Target, hydrogenase expression/formation protein from Hyphomicrobiales: MPASLRQMLHERHHLPLVDEANVEAFLAPTPAAPPHSALFFAGDPRERPETRDLAVILPQLLQAFAGRLRGALVAADAEPALKERFCVRVLPSLVILRDAEILGVLPKVYDWADYVARIEAMLHPDAPALVAKSGPRTQIAFASRETAP

Starting minibinder: SYEDLPPEEREKKKKEALKKARKLIRELREISRKAKREGEGKMTQEERARKWRLIRGSNKYMYEAEEYGATEEEYAKINKEFMDAYLGN

The predicted pose of the binder on its target:
């Protein structure tokens, strides 16, 4: 059952798998989808007990924010490459974004009320970006999509 | 470490952890089945917080059983019970 947590998330809860090739397409703004996303960097559940906790609770968090937050699972083989790009230093982590703009990184595991409060704050229209001083990288990511600013 | 305990004490601690885990798994099954019948979107924040605590507590005792020497077969059995309960089966 080592892949069962990832399989449960992808197959039973229908979380898309993202990797280096498709993460920008997943994050791309569309009129029909909410602009906010959660990317789950799971790590190995055998090495990190918190990975199991977060993997099991993530569908409940997404349901609590239904219509406001989309979720995706980062493919295990893409984690090394994507961790640096998304400011992930600890596994597991949940990264909250607006489009391609990182709003925050939630490392390890929190109580339910803490998750709700932190995500609500990040979903606020005026929420500051985590890497605001790194705007050129964010702008480059947007410019590399098919639409110009 | 479980390795520092006499064999009979390790077995006792393992069984206690499994028993505690199963108690929480039964409660988790009840709340998950209710949510399945009534709609996941109708769960209150209080119910979601309780389900979260049951998930974390179950996982805690399952890891403790592993630390006290639960075999792969024993872990797989209780993990199946947990996953079925979480899914409301």

All structures are predicted, and every binding outcome is computed from them rather than measured.

## Step 1: R56→E and F82→M

With binder edits R56→E and F82→M, predicted binding weakens relative to the running best, here the starting design. Binder R56 forms a salt bridge with target D111, while F82 rests against target R52 and V56. The variant has no reliable pose. Glutamate probably repels D111, but the effects of the two edits cannot be separated.

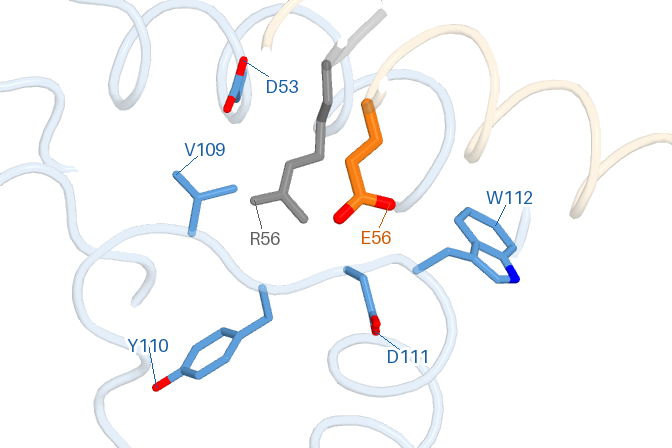
R56→E near target D53, V109 and D111, with the old side chain gray, the new one orange and target residues blue. Only one of the repeated predictions is pictured each time, with dashes for its possible hydrogen bonds; the description keeps to bonds found in a majority of the models.

## Step 2: F82→T

F82→T is predicted to impair binding. No convincing complex emerges, which suggests that the small, polar threonine cannot replace the phenyl ring lying between binder helix 3 and target R52 and V56.

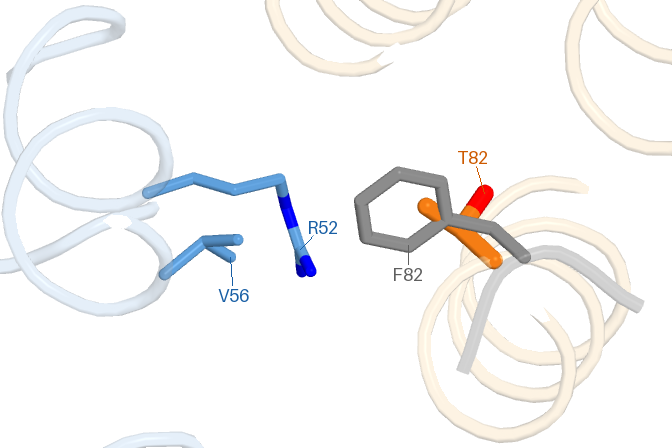
F82→T beside target R52 and V56.

## Step 3: I55→L

I55→L produces tighter predicted binding than the running best and is carried forward. Both side chains touch target V56 from binder helix 2. Elsewhere, binder N59 gains a hydrogen bond to the backbone of target P49, and binder Y86 gains one to target H13. Moving the side-chain branch away from the backbone may let the helix settle better.

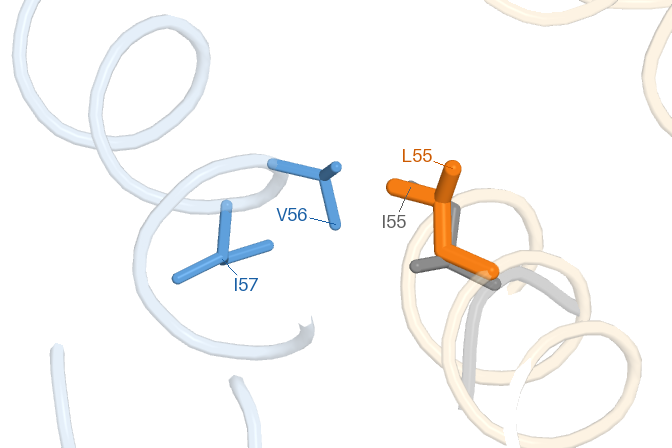
I55→L beside target V56 and I57.

## Step 4: R56→L and L87→Y

With R56→L and L87→Y, modelled binding comes out much stronger, and both edits join the running best. Binder position 56 gives up salt bridges to target D53 and D111, but leucine still touches D53 and V109 and adds I57. In helix 3, L87 only grazes target R12, whereas Y87 lies against R12 and H13 and hydrogen-bonds to the histidine.

Binder L55 also reaches target I57, although binder W52 loses target D53 and V109, and the N59 bond to target P49 disappears. Better nonpolar packing and the tyrosine's longer reach could each contribute.

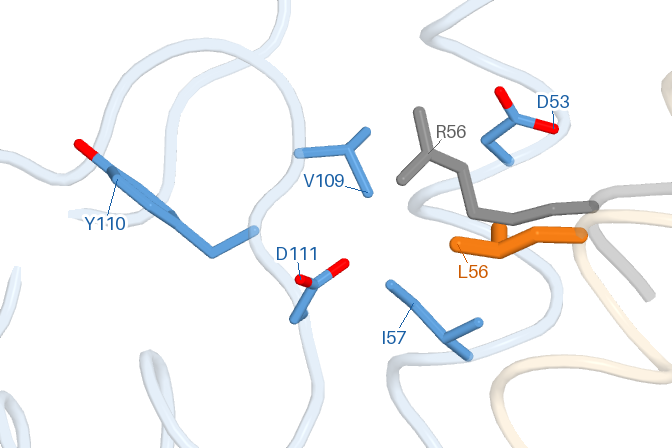
R56→L among target D53, I57, V109 and D111.

## Step 5: G41→T and N59→E

G41→T with N59→E greatly weakens predicted binding, leaving no dependable pose. Binder G41, in a loop, only brushes target Q63, while N59 hydrogen-bonds to target R52 and D53. A neutral amide can partner both charges, whereas glutamate may repel D53. Losing glycine's flexibility could also matter.

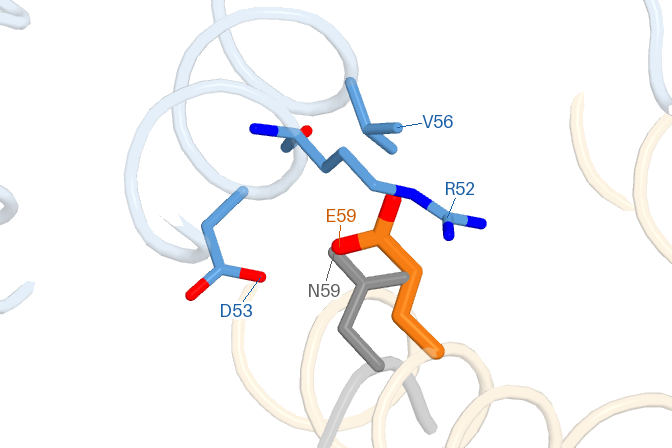
N59→E facing target R52, D53 and V56.

## Step 6: L56→R and N59→W

L56→R with N59→W is predicted to be a severe impairment, and the variant cannot be placed reliably. Arginine reverses part of step 4, removing the leucine against target I57 and V109. Tryptophan is probably too bulky to reproduce asparagine's hydrogen bonds to target R52 and D53.

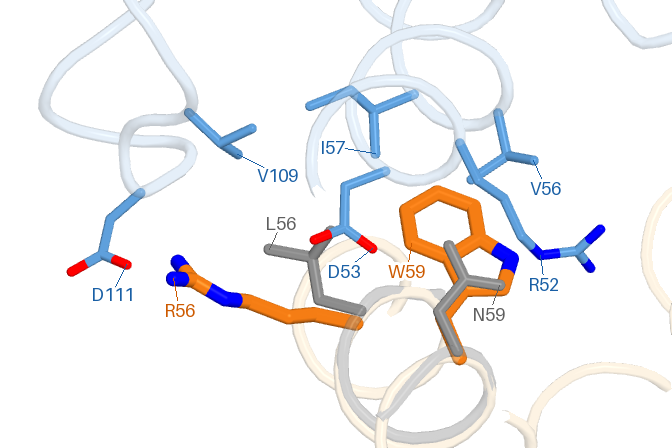
N59→W and L56→R laid onto the earlier design's pose, near target R52, D53, I57 and V109.

## Step 7: L55→F

Compared with the running best, L55→F produces much looser predicted binding. Binder L55 sits against target I57, and the variant's placement is uncertain. Phenylalanine is also hydrophobic, so the likely difficulty is fitting its larger, rigid ring.

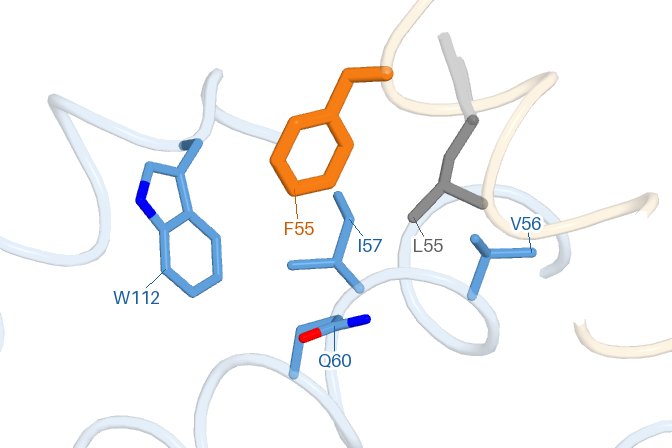
L55→F near target V56, I57, Q60 and W112.

## Step 8: N59→Q and M83→Y

With N59→Q and M83→Y, computed binding comes out far weaker than for the running best. Q59 only skims target R52 and D53, losing asparagine's hydrogen bonds, and binder N79 loses its bond to target R52. Y83 keeps methionine's contact with target M8 and adds M1 and V56, while binder Y63 and E66 engage target R52. These additions apparently cannot offset the disrupted hydrogen bonding, although either edit could be responsible.

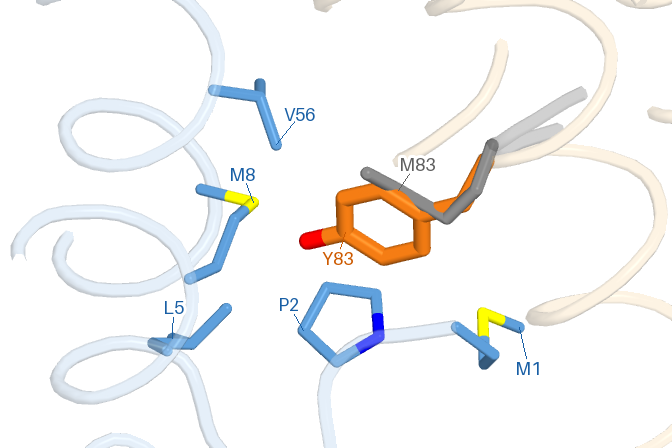
M83→Y among target M1, L5, M8 and V56.

## Step 9: L55→V

L55→V sharply weakens predicted binding and yields no trustworthy pose. Valine is shorter than leucine and, like the original isoleucine, branches next to the backbone. That shape may sit less well against target I57.

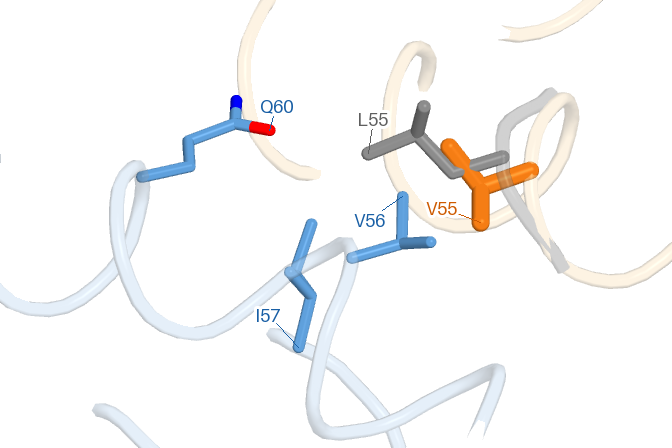
L55→V beside target V56, I57 and Q60.

## Step 10: R48→F and A49→I

R48→F with A49→I is expected to impair binding severely. Both original helix 2 residues lean on target W112, and R48 also touches target A64 and makes a backbone hydrogen bond with target Q60. The variant finds no clear placement, perhaps because the bulky replacements crowd W112.

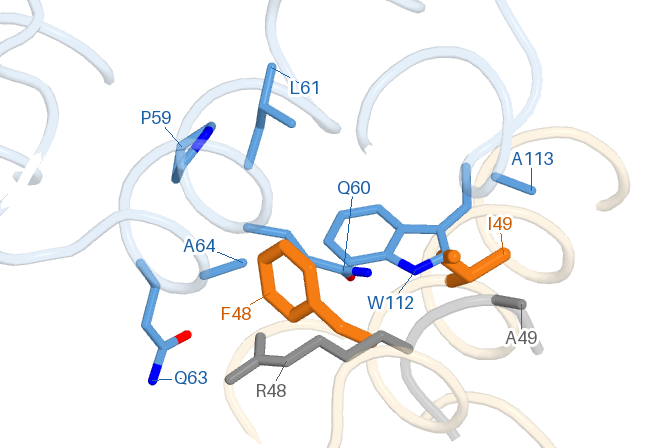
R48→F and A49→I laid onto the earlier design's pose, near target Q60, A64 and W112.

## Step 11: R48→S and A49→L

R48→S with A49→L produces far looser modelled binding than the running best, without a reliable complex. Serine is probably too short to cover target A64 and W112 as arginine does, while leucine may overfill alanine's space.

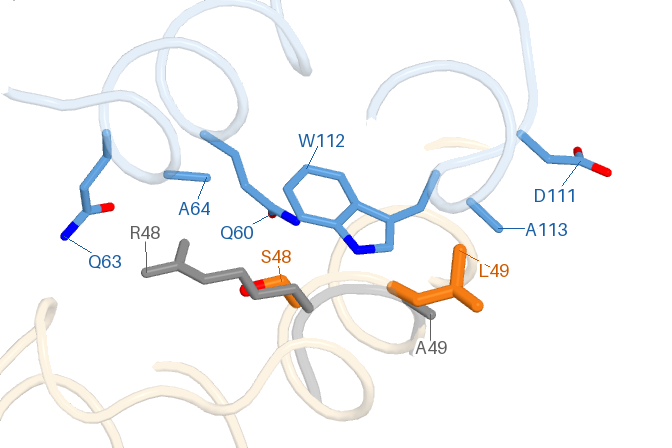
R48→S and A49→L superimposed on the earlier design's pose, near target A64, W112 and A113.

## Step 12: A49→R

With A49→R, predicted binding comes out much weaker, and the pose is unresolved. An edit at binder position 49 is thus damaging by itself, consistent with target W112 leaving room for little more than a methyl group.

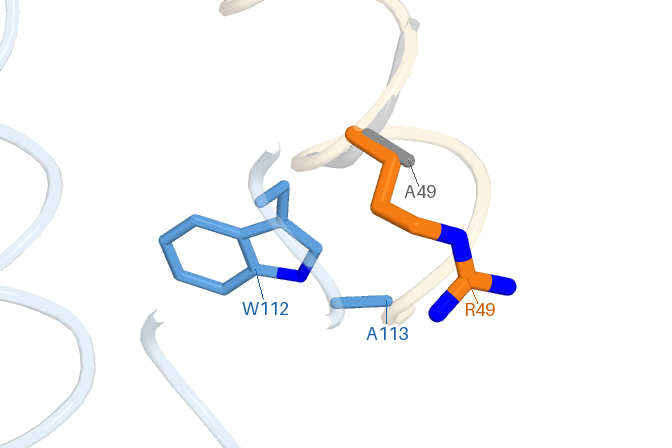
A49→R laid onto the earlier design's pose, beside target W112 and A113.

## Step 13: R48→E and K51→Y

R48→E with K51→Y greatly weakens computed binding, and no credible pose remains. In the running best, binder K51 lies along target Q60, and R48 along target A64 and W112. Their long, flexible chains may follow this surface better than a shorter acid and a rigid ring.

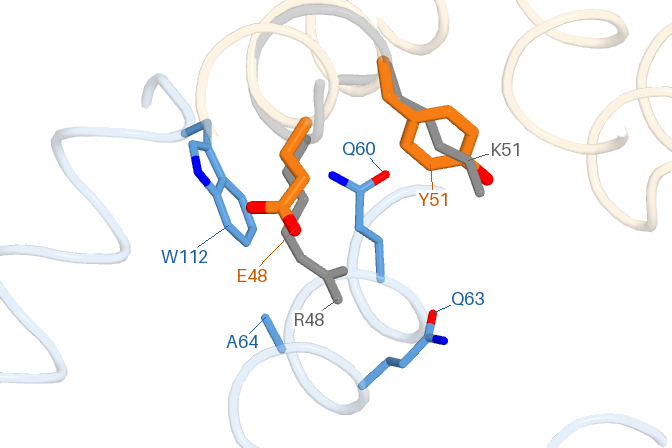
R48→E and K51→Y superimposed on the earlier design's pose, near target Q60, Q63, A64 and W112.

## Step 14: G41→Y and R48→L

G41→Y with R48→L is a predicted impairment. Glycine grazes target Q63, whereas tyrosine finds no lasting partner. L48 retains target W112 and the backbone hydrogen bond with target Q60, but rests on Q60 in place of A64. Shorter reach or an altered loop could explain the decline.

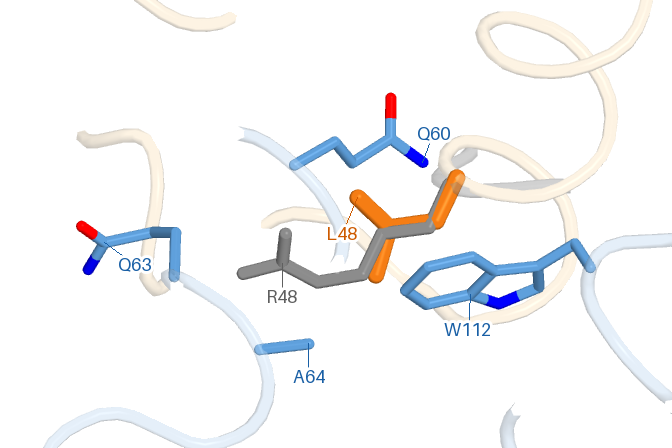
R48→L near target Q60, A64 and W112.

## Step 15: W52→H and N79→D

W52→H with N79→D produces much tighter predicted binding, and both edits are carried forward. Histidine preserves tryptophan's contacts with target I57, D111, W112 and Y115, and its hydrogen bond to the Y110 backbone. D79 turns a hydrogen bond with target R52 into a salt bridge, and binder Y86 gains a hydrogen bond to target Q60. The charge pairing is a plausible contributor, but neither edit is tested alone.

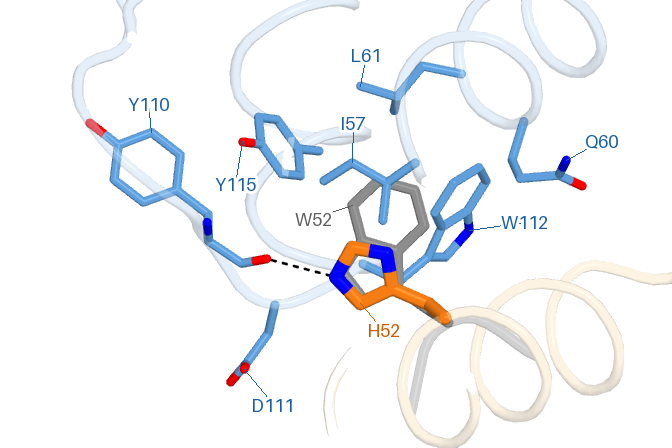
W52→H among target I57, Y110, D111, W112 and Y115.

## Step 16: L55→V and Y86→W

With L55→V and Y86→W, modelled binding comes out far weaker than for the running best. Valine still touches target V56 and I57, so its contacts do not explain the drop, though it is unfavorable alone in step 9. W86 stays against target V56 but lacks tyrosine's hydrogen bonds to that residue's backbone and to target Q60. Binder E40 and K51 also lose target Q63 and Q60, respectively, suggesting a wider disturbance.

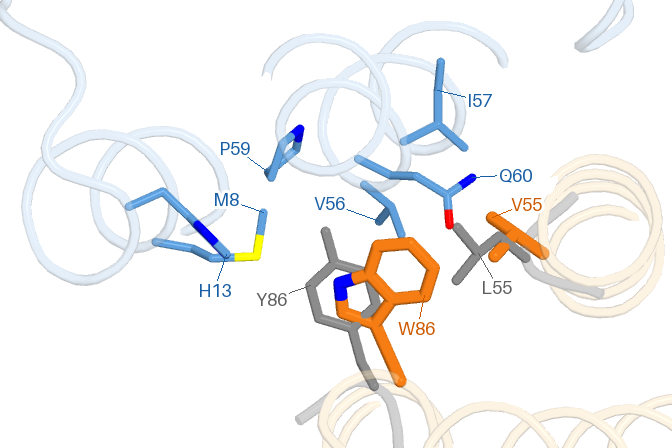
Y86→W and L55→V near target V56, I57, P59 and Q60.

## Final design and target preferences

The best design carries W52→H, I55→L, R56→L, N79→D and L87→Y, and is predicted to bind far better than the start.

Final sequence: SYEDLPPEEREKKKKEALKKARKLIRELREISRKAKREGEGKMTQEERARKHRLLLGSNKYMYEAEEYGATEEEYAKIDKEFMDAYYGN

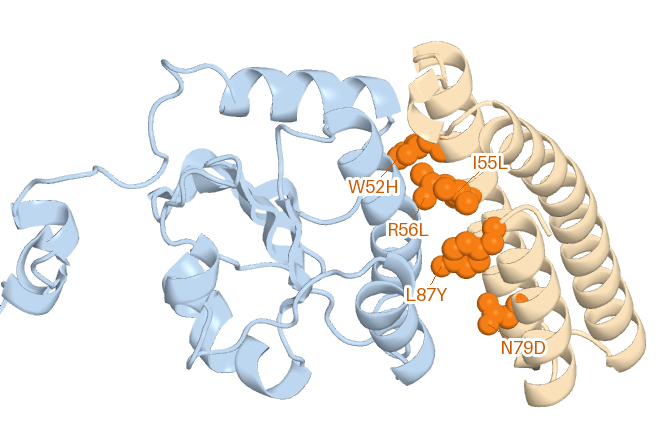
The final complex, with the target pale blue, the binder pale orange and side chains that differ from the start as orange spheres.

On binder helix 2, the predictions favor leucines at 55 and 56 against the hydrophobic target residues V56, I57 and V109. They also favor histidine at 52 to bond with the target Y110 backbone, and a short, neutral asparagine at 59 to bridge target R52 and D53. Target W112 is best met by a small A49 and a long R48, with binder K51 alongside target Q60.

On helix 3, they favor aspartate at 79 and phenylalanine at 82 around target R52, and hydrogen-bonding tyrosines at 86 for target V56 and Q60 and at 87 for target H13.

The clearest choices to avoid are valine or phenylalanine at 55, arginine at 49 and threonine at 82, each of which lowers predicted binding alone. Replacing binder R48, K51, N59 or Y86 also looks unfavorable, although that evidence, like the support for H52, L56, D79 and Y87, comes only from paired edits.